Reading a Helical Minibinder Against a SnoaL-like Domain

The target is a SnoaL-like domain-containing protein from Enterobacteriaceae, and the sequence used here may be one domain of it. SnoaL-like domains typically fold as a curved β-sheet packed with helices around a pocket.

Target sequence: MNTIHTLLQRLNKLEAADQIRHLISQYMHLCDDLSHPDIARQIADLFSEEAVWEGVGDLYQSKLGRYCGRQEIAEMMVRYISEPSHFAINVHYLTAEYIDIDAENSASGRWKMLQASTFRAGGSHLNSAELVIRFKKTDERWLIEHFTTRNLFSRPVDGWHSPADLPVPAREAQE

The site combines greasy and polar surface. Target strands supply Trp53, Gln115, Phe119, His125, Asn127 and Ser154; helical segments supply Ser62, Lys63, Leu64 and Tyr80; loops add Tyr60, the run from Ser82 to Phe87, and Arg120 with Ala121. The binder is a 64-residue helical minibinder.

Starting binder sequence: DDDEEEVKQLAGTARYVLFMMGFPETALEYLKRAMAIKGKEVDFDAEDFEDFADAKEELEEYLK

Backbone model:
């Protein structure tokens, strides 16, 4: 057994997982900021040319949940772009991460996603989904090949869109 | 001008709530607020509700 070969294989898997984590985090950061038309293109550029984005489950049982190829994915994202953004607050949290490197150029991952948002038009929402994603490495770059989201719950909520004092230190000059 | 921006925000919010959150009754509430300001000039696609029969029926009743 070649120890250097084994170490290189382990390093390659760790680097792939790190690059995939960066990729999906970038996707979520872009989704948080739907305030410029170029964001839709930037999101679509994270997908392979023939990639699929789809929603599944009862809420996405119709034609609304499947987009094939970068062009269709970009067009879908454009629907939600506004200047200024429709959101006063928009934050996506990824949790419960699994990343498996299936082959040199193939990987899969799973996350639970929570979205906390407040719309400029009023109202706050808590939304959650399970993400199941396949990744493909092409020309030394990891891309999303198949993005599947299943809505777990979506609820309007009260409270966090209202002003509230943050817990901050007392005036330190008097201490 | 302020009315135009508010209508744009309400309609866009309705679309997001409808498609990305799957909550058609709340989406319709945002859309109705927009229509209260600009009536049938609100920029929305009624076909967006085709797959949500209860909300589509409510929308059609509202537009009578």
């Amino acid at each position: 057994m070649n120890t250097i070969h084994t170490l290189l294989q382990r390093l390659n898997k760790l680097e792939a997982a790190d690059q995939i984590r960066h990729l999906i985090s970038q996707y979520m950061h872009l989704c948080d900021d739907l305030s410029h038309p170029d964001i839709a293109r930037q999101i679509a550029d994270l997908f392979s040319e023939e990639a699929v984005w789809e929603g599944v489950g009862d809420l996405y049982q119709s034609k609304l949940g499947r987009y094939c190829g970068r062009q269709e994915i970009a067009e879908m994202m454009v629907r939600y772009i506004s200047e200024p953004s429709h959101f006063a607050i928009n934050v996506h949290y990824l949790t419960a991460e699994y990343i498996d490197i299936d082959a040199e150029n193939s990987a899969s991952g799973r996350w639970k996603m929570l979205q906390a948002s407040t719309f400029r038009a009023g109202g706050s929402h808590l939304n959650s989904a399970e993400l199941v994603i396949r990744f493909k490495k092409t020309d030394e770059r990891w891309l999303i090949e198949h993005f599947t989201t299943r809505n777990l719950f979506s609820r309007p909520v009260d409270g966090w869109h209202s002003p509230a004092d943050l817990p901050v230190p007392a005036r330190e000059a008097q201490e | 001008d302020d009315d135009e921006e508010e209508v744009k925000q309400l309609a866009g919010t309705a679309r997001y709530v409808l498609f990305m959150m799957g909550f058609p009754e709340t989406a319709l509430e945002y859309l109705k607020r927009a229509m209260a300001i600009k009536g049938k000039e609100v920029d929305f696609d009624a076909e967006d509700f085709e797959d949500f029969a209860d909300a589509k029926e409510e929308l059609e009743e509202y537009l009578k």

Its first helix carries most of the interface. Binder Tyr16 packs on target Tyr80, Phe87 and Phe119 and hydrogen-bonds to Gln115, while binder Gln9 bonds to the loop around His86. The second helix adds Tyr30 and Arg33, which reach the backbone of target Gly122 and Ala121. The structures and the binding outcomes described below were all computed, not measured. Each mutant is compared with the parent, the best design so far.

The first mutant is M21L/E60D. In the parent, Met21, on the first helix, packs on target Phe119, His125 and Asn127, whereas Glu60, on the last helix, has no steady target contact. The modeled complex suggests that M21L/E60D, versus the parent, tightens binding to the target, so the mutant becomes the new parent. Leu21 keeps all the packing of Met21, and its backbone gains a hydrogen bond to Ser154. Asp60 still touches nothing. The added bond may help, but the pair is not separated.

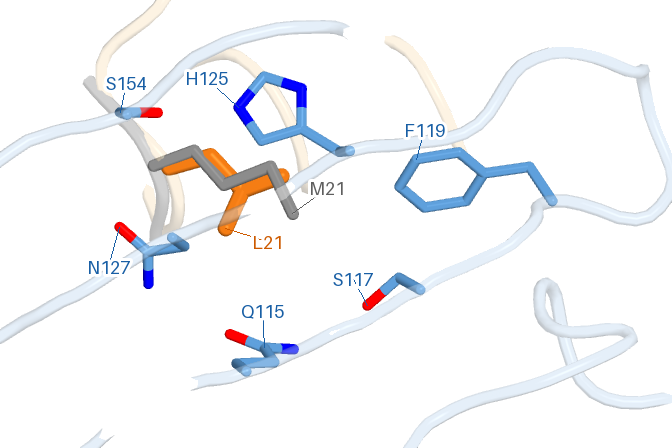
M21L with the old side chain in gray, the new one in orange and target residues, including Phe119, His125 and Asn127, in blue. Only one of the repeated predictions is pictured each time, with dashes for its possible hydrogen bonds; the text counts only contacts that most of the models share.

Next comes Q9T/Y30W/F52D. Parent Gln9, on the first helix, hydrogen-bonds to target Ser82 and His86 and to the backbone of Pro84. Tyr30, on the second helix, packs on Ala121 and bonds to the backbone of Gly122, and Phe52, in a loop, packs on Lys63. The predicted outcome of Q9T/Y30W/F52D for engagement of the target is a large loss, and the parent stays. The model cannot place this mutant reliably, so no new contacts can be read. Threonine is shorter than glutamine and aspartate lacks a ring, either of which may matter, but the share of each replacement is unknown.

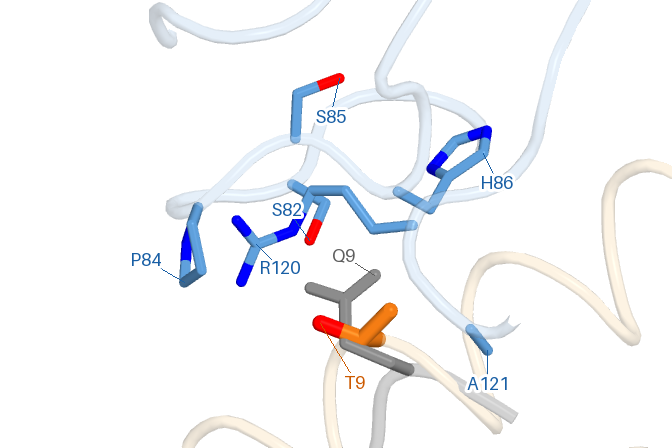
Q9T near target Ser82, Pro84, His86 and Ala121.

The mutant M20Q/F23D alters the end of the first helix and the loop after it. Parent Met20 packs on target Trp53, Leu64 and Tyr80, with a backbone hydrogen bond to Tyr60; Phe23 packs on His125, Ser154 and Pro156. If the binder takes on M20Q/F23D, its engagement with the target will likely be enhanced, and the mutant becomes the parent. Yet the contacts shrink: Gln20 keeps Trp53 and Tyr80, and Asp23 keeps only His125. Binder Thr26 gains His125 while Tyr30 loses Ala121. An acidic group may suit the neighborhood of a histidine, but the contacts do not fully explain the gain.

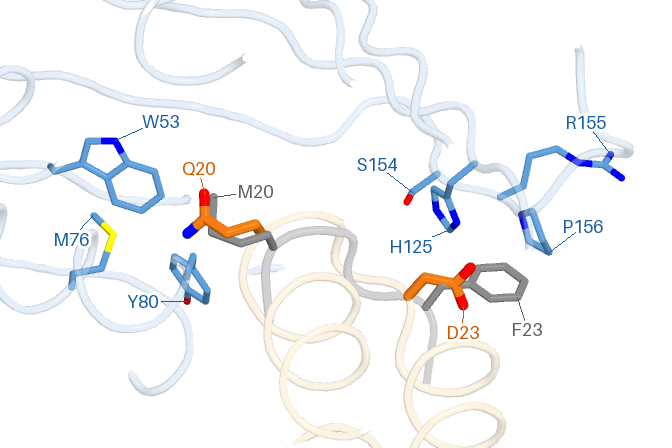
M20Q and F23D near target Trp53, Tyr80, His125 and Pro156.

T13F/Q20F/L21G changes three positions on the first helix. Parent Thr13 packs on target Phe119, Gln20 on Trp53 and Tyr80, and Leu21 on His125 and Asn127, with its backbone bonded to Ser154. The modeled complex suggests that T13F/Q20F/L21G, versus the parent, greatly loosens binding to the target; the parent is kept. No dependable placement emerges. Glycine has no side chain with which to replace leucine's packing, a likely part of the loss, though the two added phenylalanines could also contribute.

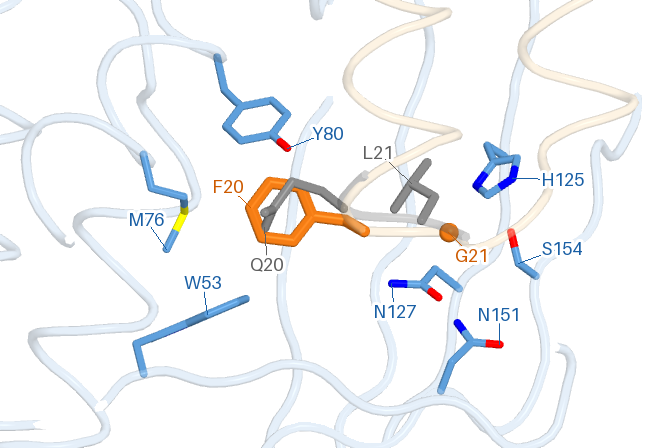
Q20F and L21G near target Trp53, Tyr80, His125 and Asn127.

The mutant Q9T/R33L returns to position 9. Parent Gln9 bonds to target Ser82, His86 and the backbone of Pro84, and also packs on His86; Arg33, on the second helix, bonds to the backbone of Ala121. The predicted outcome of Q9T/R33L for engagement of the target is a loss, and the parent stays. Thr9 only grazes His86 and Ala121, and Leu33 has no steady contact. The Leu21 backbone gains a bond to Asn151, evidently not enough to compensate. Lost side-chain hydrogen bonds are the likely reason, at one position or both.

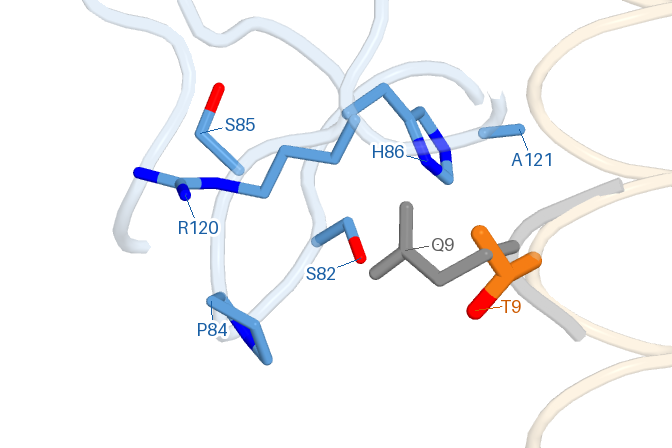
Q9T, from the mutant that also carries R33L, near target Ser82, Pro84, His86 and Ala121.

F19L/Q20L/D23Y swaps two residues on the first helix and one in the following loop. Parent Phe19 packs on target Leu64, Gln20 on Trp53 and Tyr80, and Asp23 on His125. If the binder takes on F19L/Q20L/D23Y, its engagement with the target will likely be impaired, so the parent remains. Contact is nonetheless broad: Leu19 meets Lys63 and Tyr80, Leu20 meets Leu64 and Tyr80, and Tyr23 reaches His125, Ser154, Arg155 and Pro156. Tyr30 regains Ala121 and the Asp48 backbone bonds to Lys63, while Thr26 leaves His125. These contacts do not explain the loss; extra touching is not always extra predicted affinity.

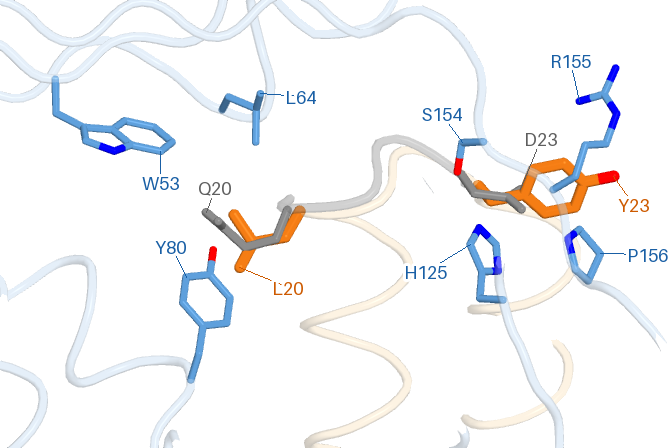
Q20L and D23Y near target Trp53, Leu64, Tyr80, His125 and Pro156.

In K8H/F19P, both replacements lie on the first helix. Parent Lys8 makes only marginal contact with target His86, and Phe19 packs on Leu64. The modeled complex suggests that K8H/F19P, versus the parent, loosens binding to the target by a wide margin, and the parent is retained. His8 lightly touches Ser82 and His86, and Pro19 packs on Tyr80. Elsewhere Gln9 loses its bond to Ser82 and Thr26 its contact with His125. Proline is a poor fit within a helix, so F19P is a plausible culprit, though K8H is not excluded.

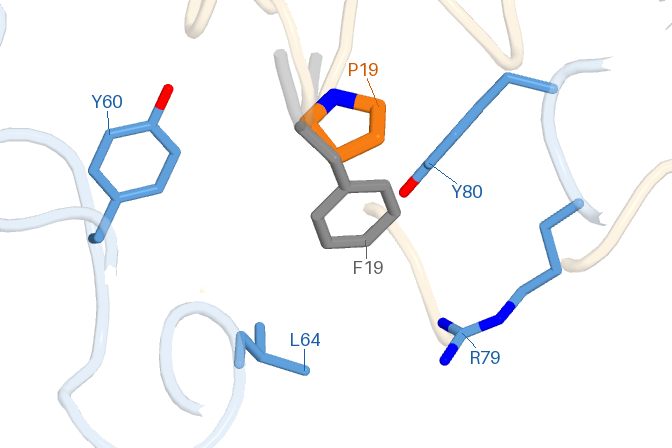
F19P near target Tyr60, Leu64 and Tyr80.

Q9Y/D23Y/D51S spans the first helix and two loops. Parent Gln9 holds its hydrogen bonds to target Ser82, His86 and the Pro84 backbone; Asp23 packs on His125, and Asp51 on Lys63. The predicted outcome of Q9Y/D23Y/D51S for engagement of the target is a large loss, leaving the parent in place. The model gives no trustworthy placement. Serine removes a negative charge beside positively charged Lys63, which may contribute, but three replacements made together cannot be ranked.

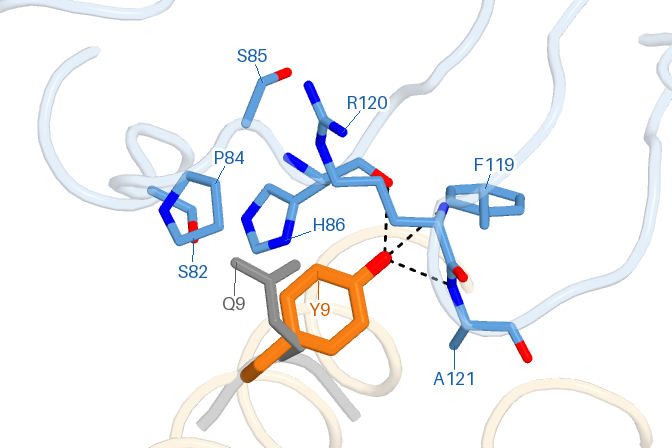
Q9Y near target Ser82, Pro84, His86 and Phe119.

The mutant Y16L/E47Y tests the middle of the first helix. Parent Tyr16 packs on target Tyr80, Phe87 and Phe119 and hydrogen-bonds to Gln115; Glu47, on the third helix, has no steady contact. If the binder takes on Y16L/E47Y, its engagement with the target will likely be severely impaired, and the parent stands. Leu16 packs on Tyr80, His86 and Phe87 but loses Phe119 and the bond to Gln115, which Gln20 now makes instead. Gln9 loses Ser82, and Tyr47 touches nothing. Leucine has neither tyrosine's ring nor its hydroxyl, the likeliest reason.

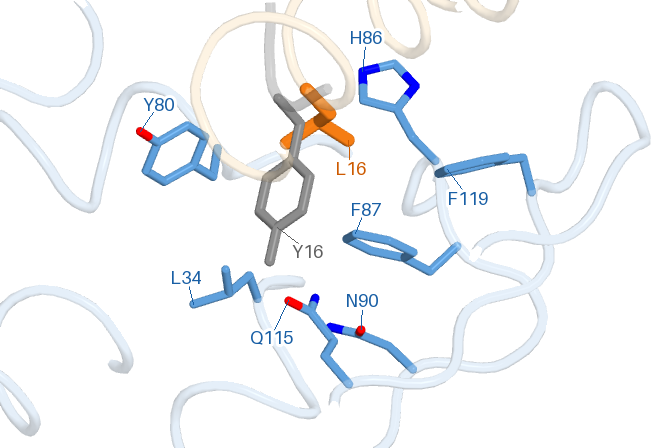
Y16L near target Tyr80, Phe87, Gln115 and Phe119.

Q20M/L21M/G22V alters three neighbors where the first helix ends. Parent Gln20 packs on target Trp53 and Tyr80; Leu21 packs on His125 and Asn127, with its backbone bonded to Ser154; Gly22 has no steady contact. The modeled complex suggests that Q20M/L21M/G22V, versus the parent, tightens binding to the target, and this mutant becomes the parent. Met20 keeps the same partners, Met21 adds Phe119 and keeps the backbone bond, and Val22 packs on Tyr60, Leu64 and Asn151. Tyr16 gives up Phe119. Valine's nonpolar side chain probably helps where glycine offers none, but credit belongs to the set. Positions 20 and 21 are now back to their starting residues.

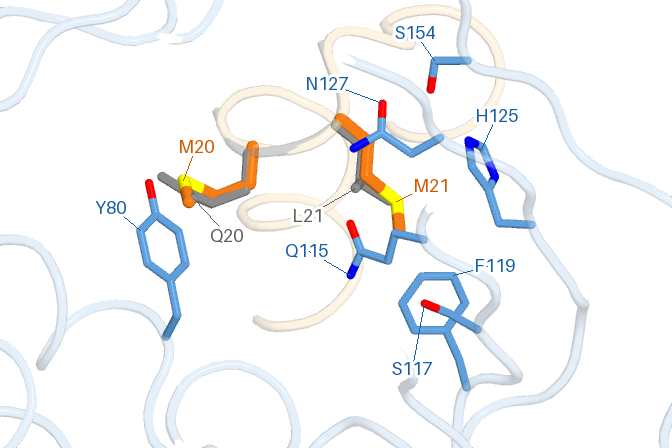
Q20M and L21M near target Tyr80, Phe119, His125, Asn127 and Ser154.

R15P/F19W again concerns the first helix. Parent Arg15 grazes target Tyr80, and Phe19 now packs on Lys63. The predicted outcome of R15P/F19W for engagement of the target is a large loss, and the parent is unchanged. The mutant has no reliable modeled position. Proline within a helix is again a likely problem, while the larger ring of tryptophan may be a second; the pair leaves this open.

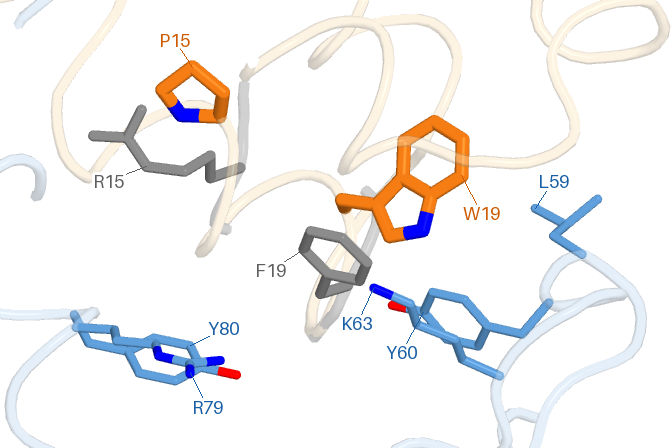
R15P and F19W near target Tyr60, Lys63 and Tyr80.

The mutant M21I/R33K makes two outwardly mild changes. Parent Met21 packs on target Phe119, His125 and Asn127, its backbone bonded to Ser154, and Arg33 bonds to the backbone of Ala121. If the binder takes on M21I/R33K, its engagement with the target will likely be impaired, and the parent is kept. Ile21 loses Phe119, and its backbone bonds to Asn151 instead of Ser154. Lys33 has no steady contact, although it keeps arginine's positive charge. Asp23 gains a hydrogen bond to His125 as Thr26 leaves it. The lost packing and the lost bond both fit the result.

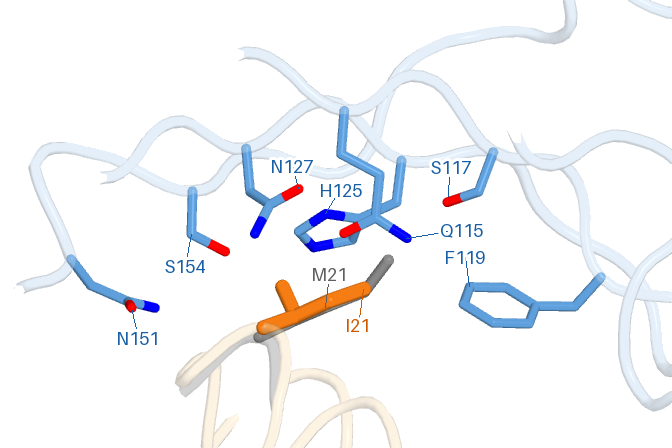
M21I near target Phe119, His125, Asn127, Asn151 and Ser154.

E5R/V17E/F49M combines two first-helix positions with one on the third. Parent Glu5 has no steady contact, Val17 packs on target Phe119, and Phe49 grazes Lys63. The modeled complex suggests that E5R/V17E/F49M, versus the parent, greatly loosens binding to the target, so the parent stays. Glu17 still packs on Phe119 and adds packing and a hydrogen bond to His125. Arg5 and Met49 make no steady contact, binder Arg15 now sits near the like charge of target Arg79, Tyr16 regains Phe119, and Thr26 loses His125. A charged group against greasy Phe119 is probably costly, even with its new bond.

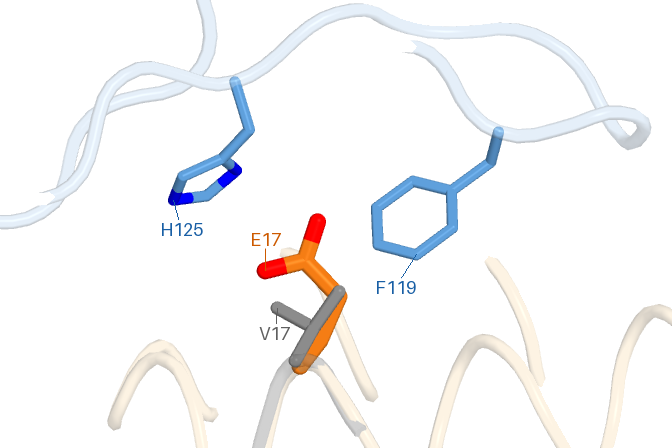
V17E near target Phe119 and His125.

Y16E/F52H replaces two aromatic residues. Parent Tyr16 packs on target Tyr80 and Phe87 and bonds to Gln115; Phe52, in its loop, packs on Tyr60 and Lys63. The predicted outcome of Y16E/F52H for engagement of the target is a large loss, and the parent remains. Glu16 keeps only Phe87, and His52 has no steady contact. Met21 gains Phe87, while Gln9 loses its bond to His86. A charged side chain likely suits this aromatic pocket poorly, and the loss of Phe52's packing may add to the damage.

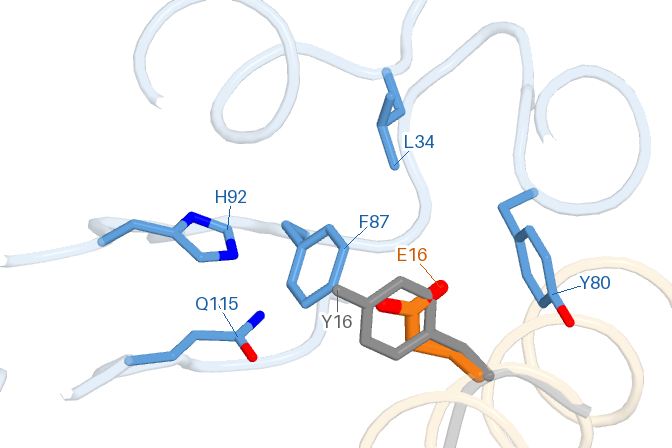
Y16E near target Tyr80, Phe87 and Gln115.

Y16Q/D23F/F52I joins the same two positions to the loop at 23. Parent Tyr16 holds target Tyr80, Phe87 and Gln115, Asp23 packs on His125, and Phe52 packs on Tyr60 and Lys63. If the binder takes on Y16Q/D23F/F52I, its engagement with the target will likely be badly impaired, and the parent holds. The modeled placement is too uncertain to interpret. Two aromatic rings and an acidic group disappear at once, so the cause cannot be assigned.

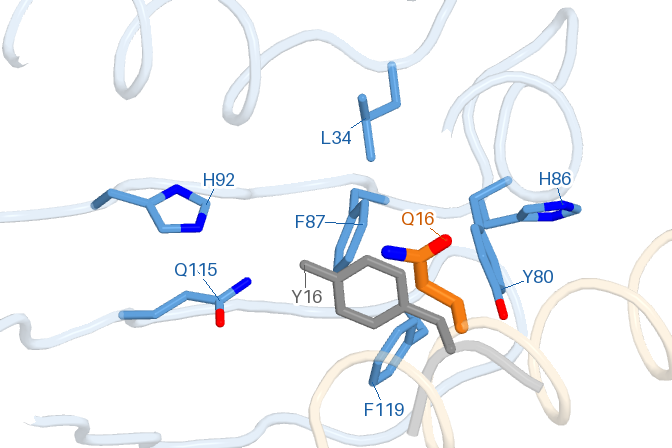
Y16Q near target Tyr80, Phe87, Gln115 and Phe119.

E5Q/Y16Q keeps the glutamine at 16 but leaves both loops alone. Parent Glu5 has no steady contact; Tyr16 packs on target Tyr80 and Phe87 and bonds to Gln115. The modeled complex suggests that E5Q/Y16Q, versus the parent, loosens binding to the target, though less drastically than the preceding mutant. The parent stays. Gln16 still packs on Tyr80 and Phe87 and bonds to the backbone of Tyr80, but loses Gln115; Met21 gains Phe87, and Gln5 touches nothing. Glutamine keeps some polarity but not the aromatic ring, a likely reason for the loss.

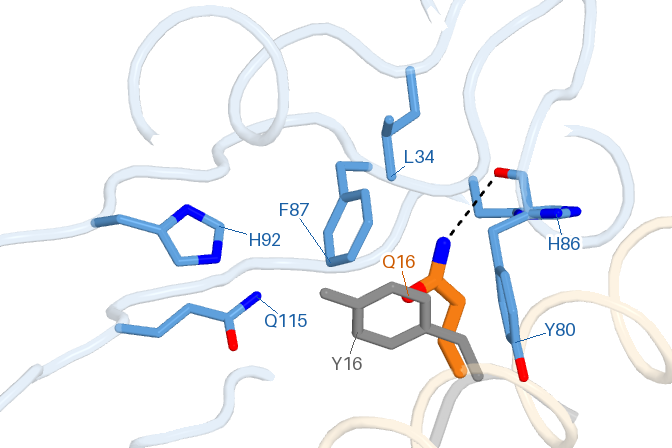
Y16Q, from the mutant that also carries E5Q, near target Tyr80, Phe87 and Gln115.

G12K/M21Q places two polar side chains on the first helix. Parent Gly12 grazes target His86; Met21 packs on Phe119, His125 and Asn127, with its backbone bonded to Ser154. The predicted outcome of G12K/M21Q for engagement of the target is a large loss, and the parent stands. Lys12 bonds to the backbone of Ile81, and Gln21 bonds to Gln115 and Ser117 while keeping His125, Asn127 and the Ser154 bond. Phe119 is lost, as is Gln9's bond to His86. New hydrogen bonds apparently do not repay the loss of a nonpolar side chain here, although G12K may share the blame.

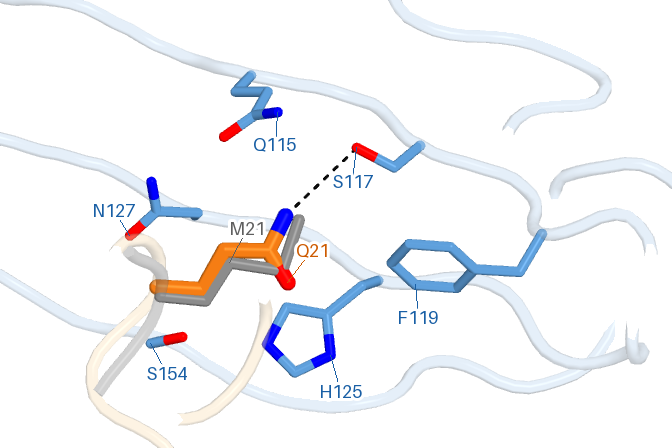
M21Q near target Gln115, Ser117, Phe119, His125 and Asn127.

The best design overall is therefore the Q20M/L21M/G22V mutant, predicted to bind far better than the starting design. It differs from the start only by G22V, F23D and E60D.

Final binder sequence: DDDEEEVKQLAGTARYVLFMMVDPETALEYLKRAMAIKGKEVDFDAEDFEDFADAKEELDEYLK

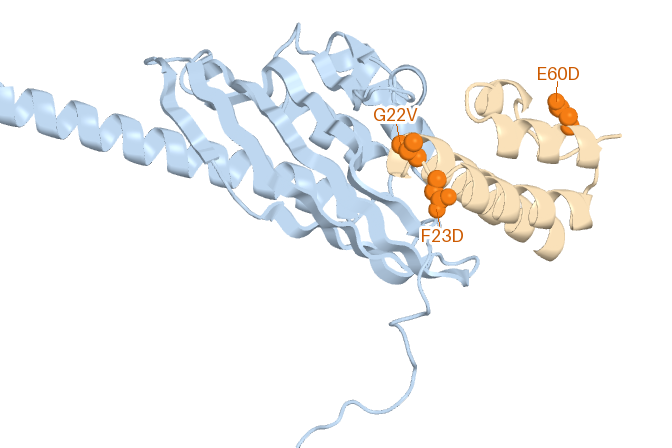
The whole final complex, with the target in pale blue, the binder in pale orange and the side chains that differ from the start as orange spheres.

What the predictions favor is a first helix that is mostly greasy toward the target, with a few well-placed polar groups. Position 16 wants tyrosine, which pairs a ring for target Tyr80 and Phe87 with a hydrogen bond to Gln115; leucine, glutamate and glutamine all appear only in mutants predicted to be weaker. Position 21 wants a flexible nonpolar side chain beside His125 and Asn127. Methionine and leucine both occur in designs with predicted gains, while glycine, isoleucine and glutamine occur only in predicted losses. Position 20 is more tolerant, since methionine and glutamine both appear in designs with predicted gains. Phenylalanine is best kept at 19, and proline avoided within this helix. Val17 should probably stay nonpolar against Phe119.

Polar contacts matter at the edges. Gln9 suits the Ser82 to His86 loop better than threonine or tyrosine in the mutants modeled, and Arg33 appears better than leucine or lysine for reaching the Ala121 backbone. In the loops, the predictions favor valine at 22, aspartate at 23 near His125, aspartate at 51 beside Lys63, and phenylalanine at 52 against Tyr60 and Lys63. Most of these lessons come from replacements made together, so they are leads for single-change tests. The course the predictions favor is to protect the aromatic and nonpolar core, keep the hydrogen bonds around it, and not assume that a new contact brings a predicted gain in affinity.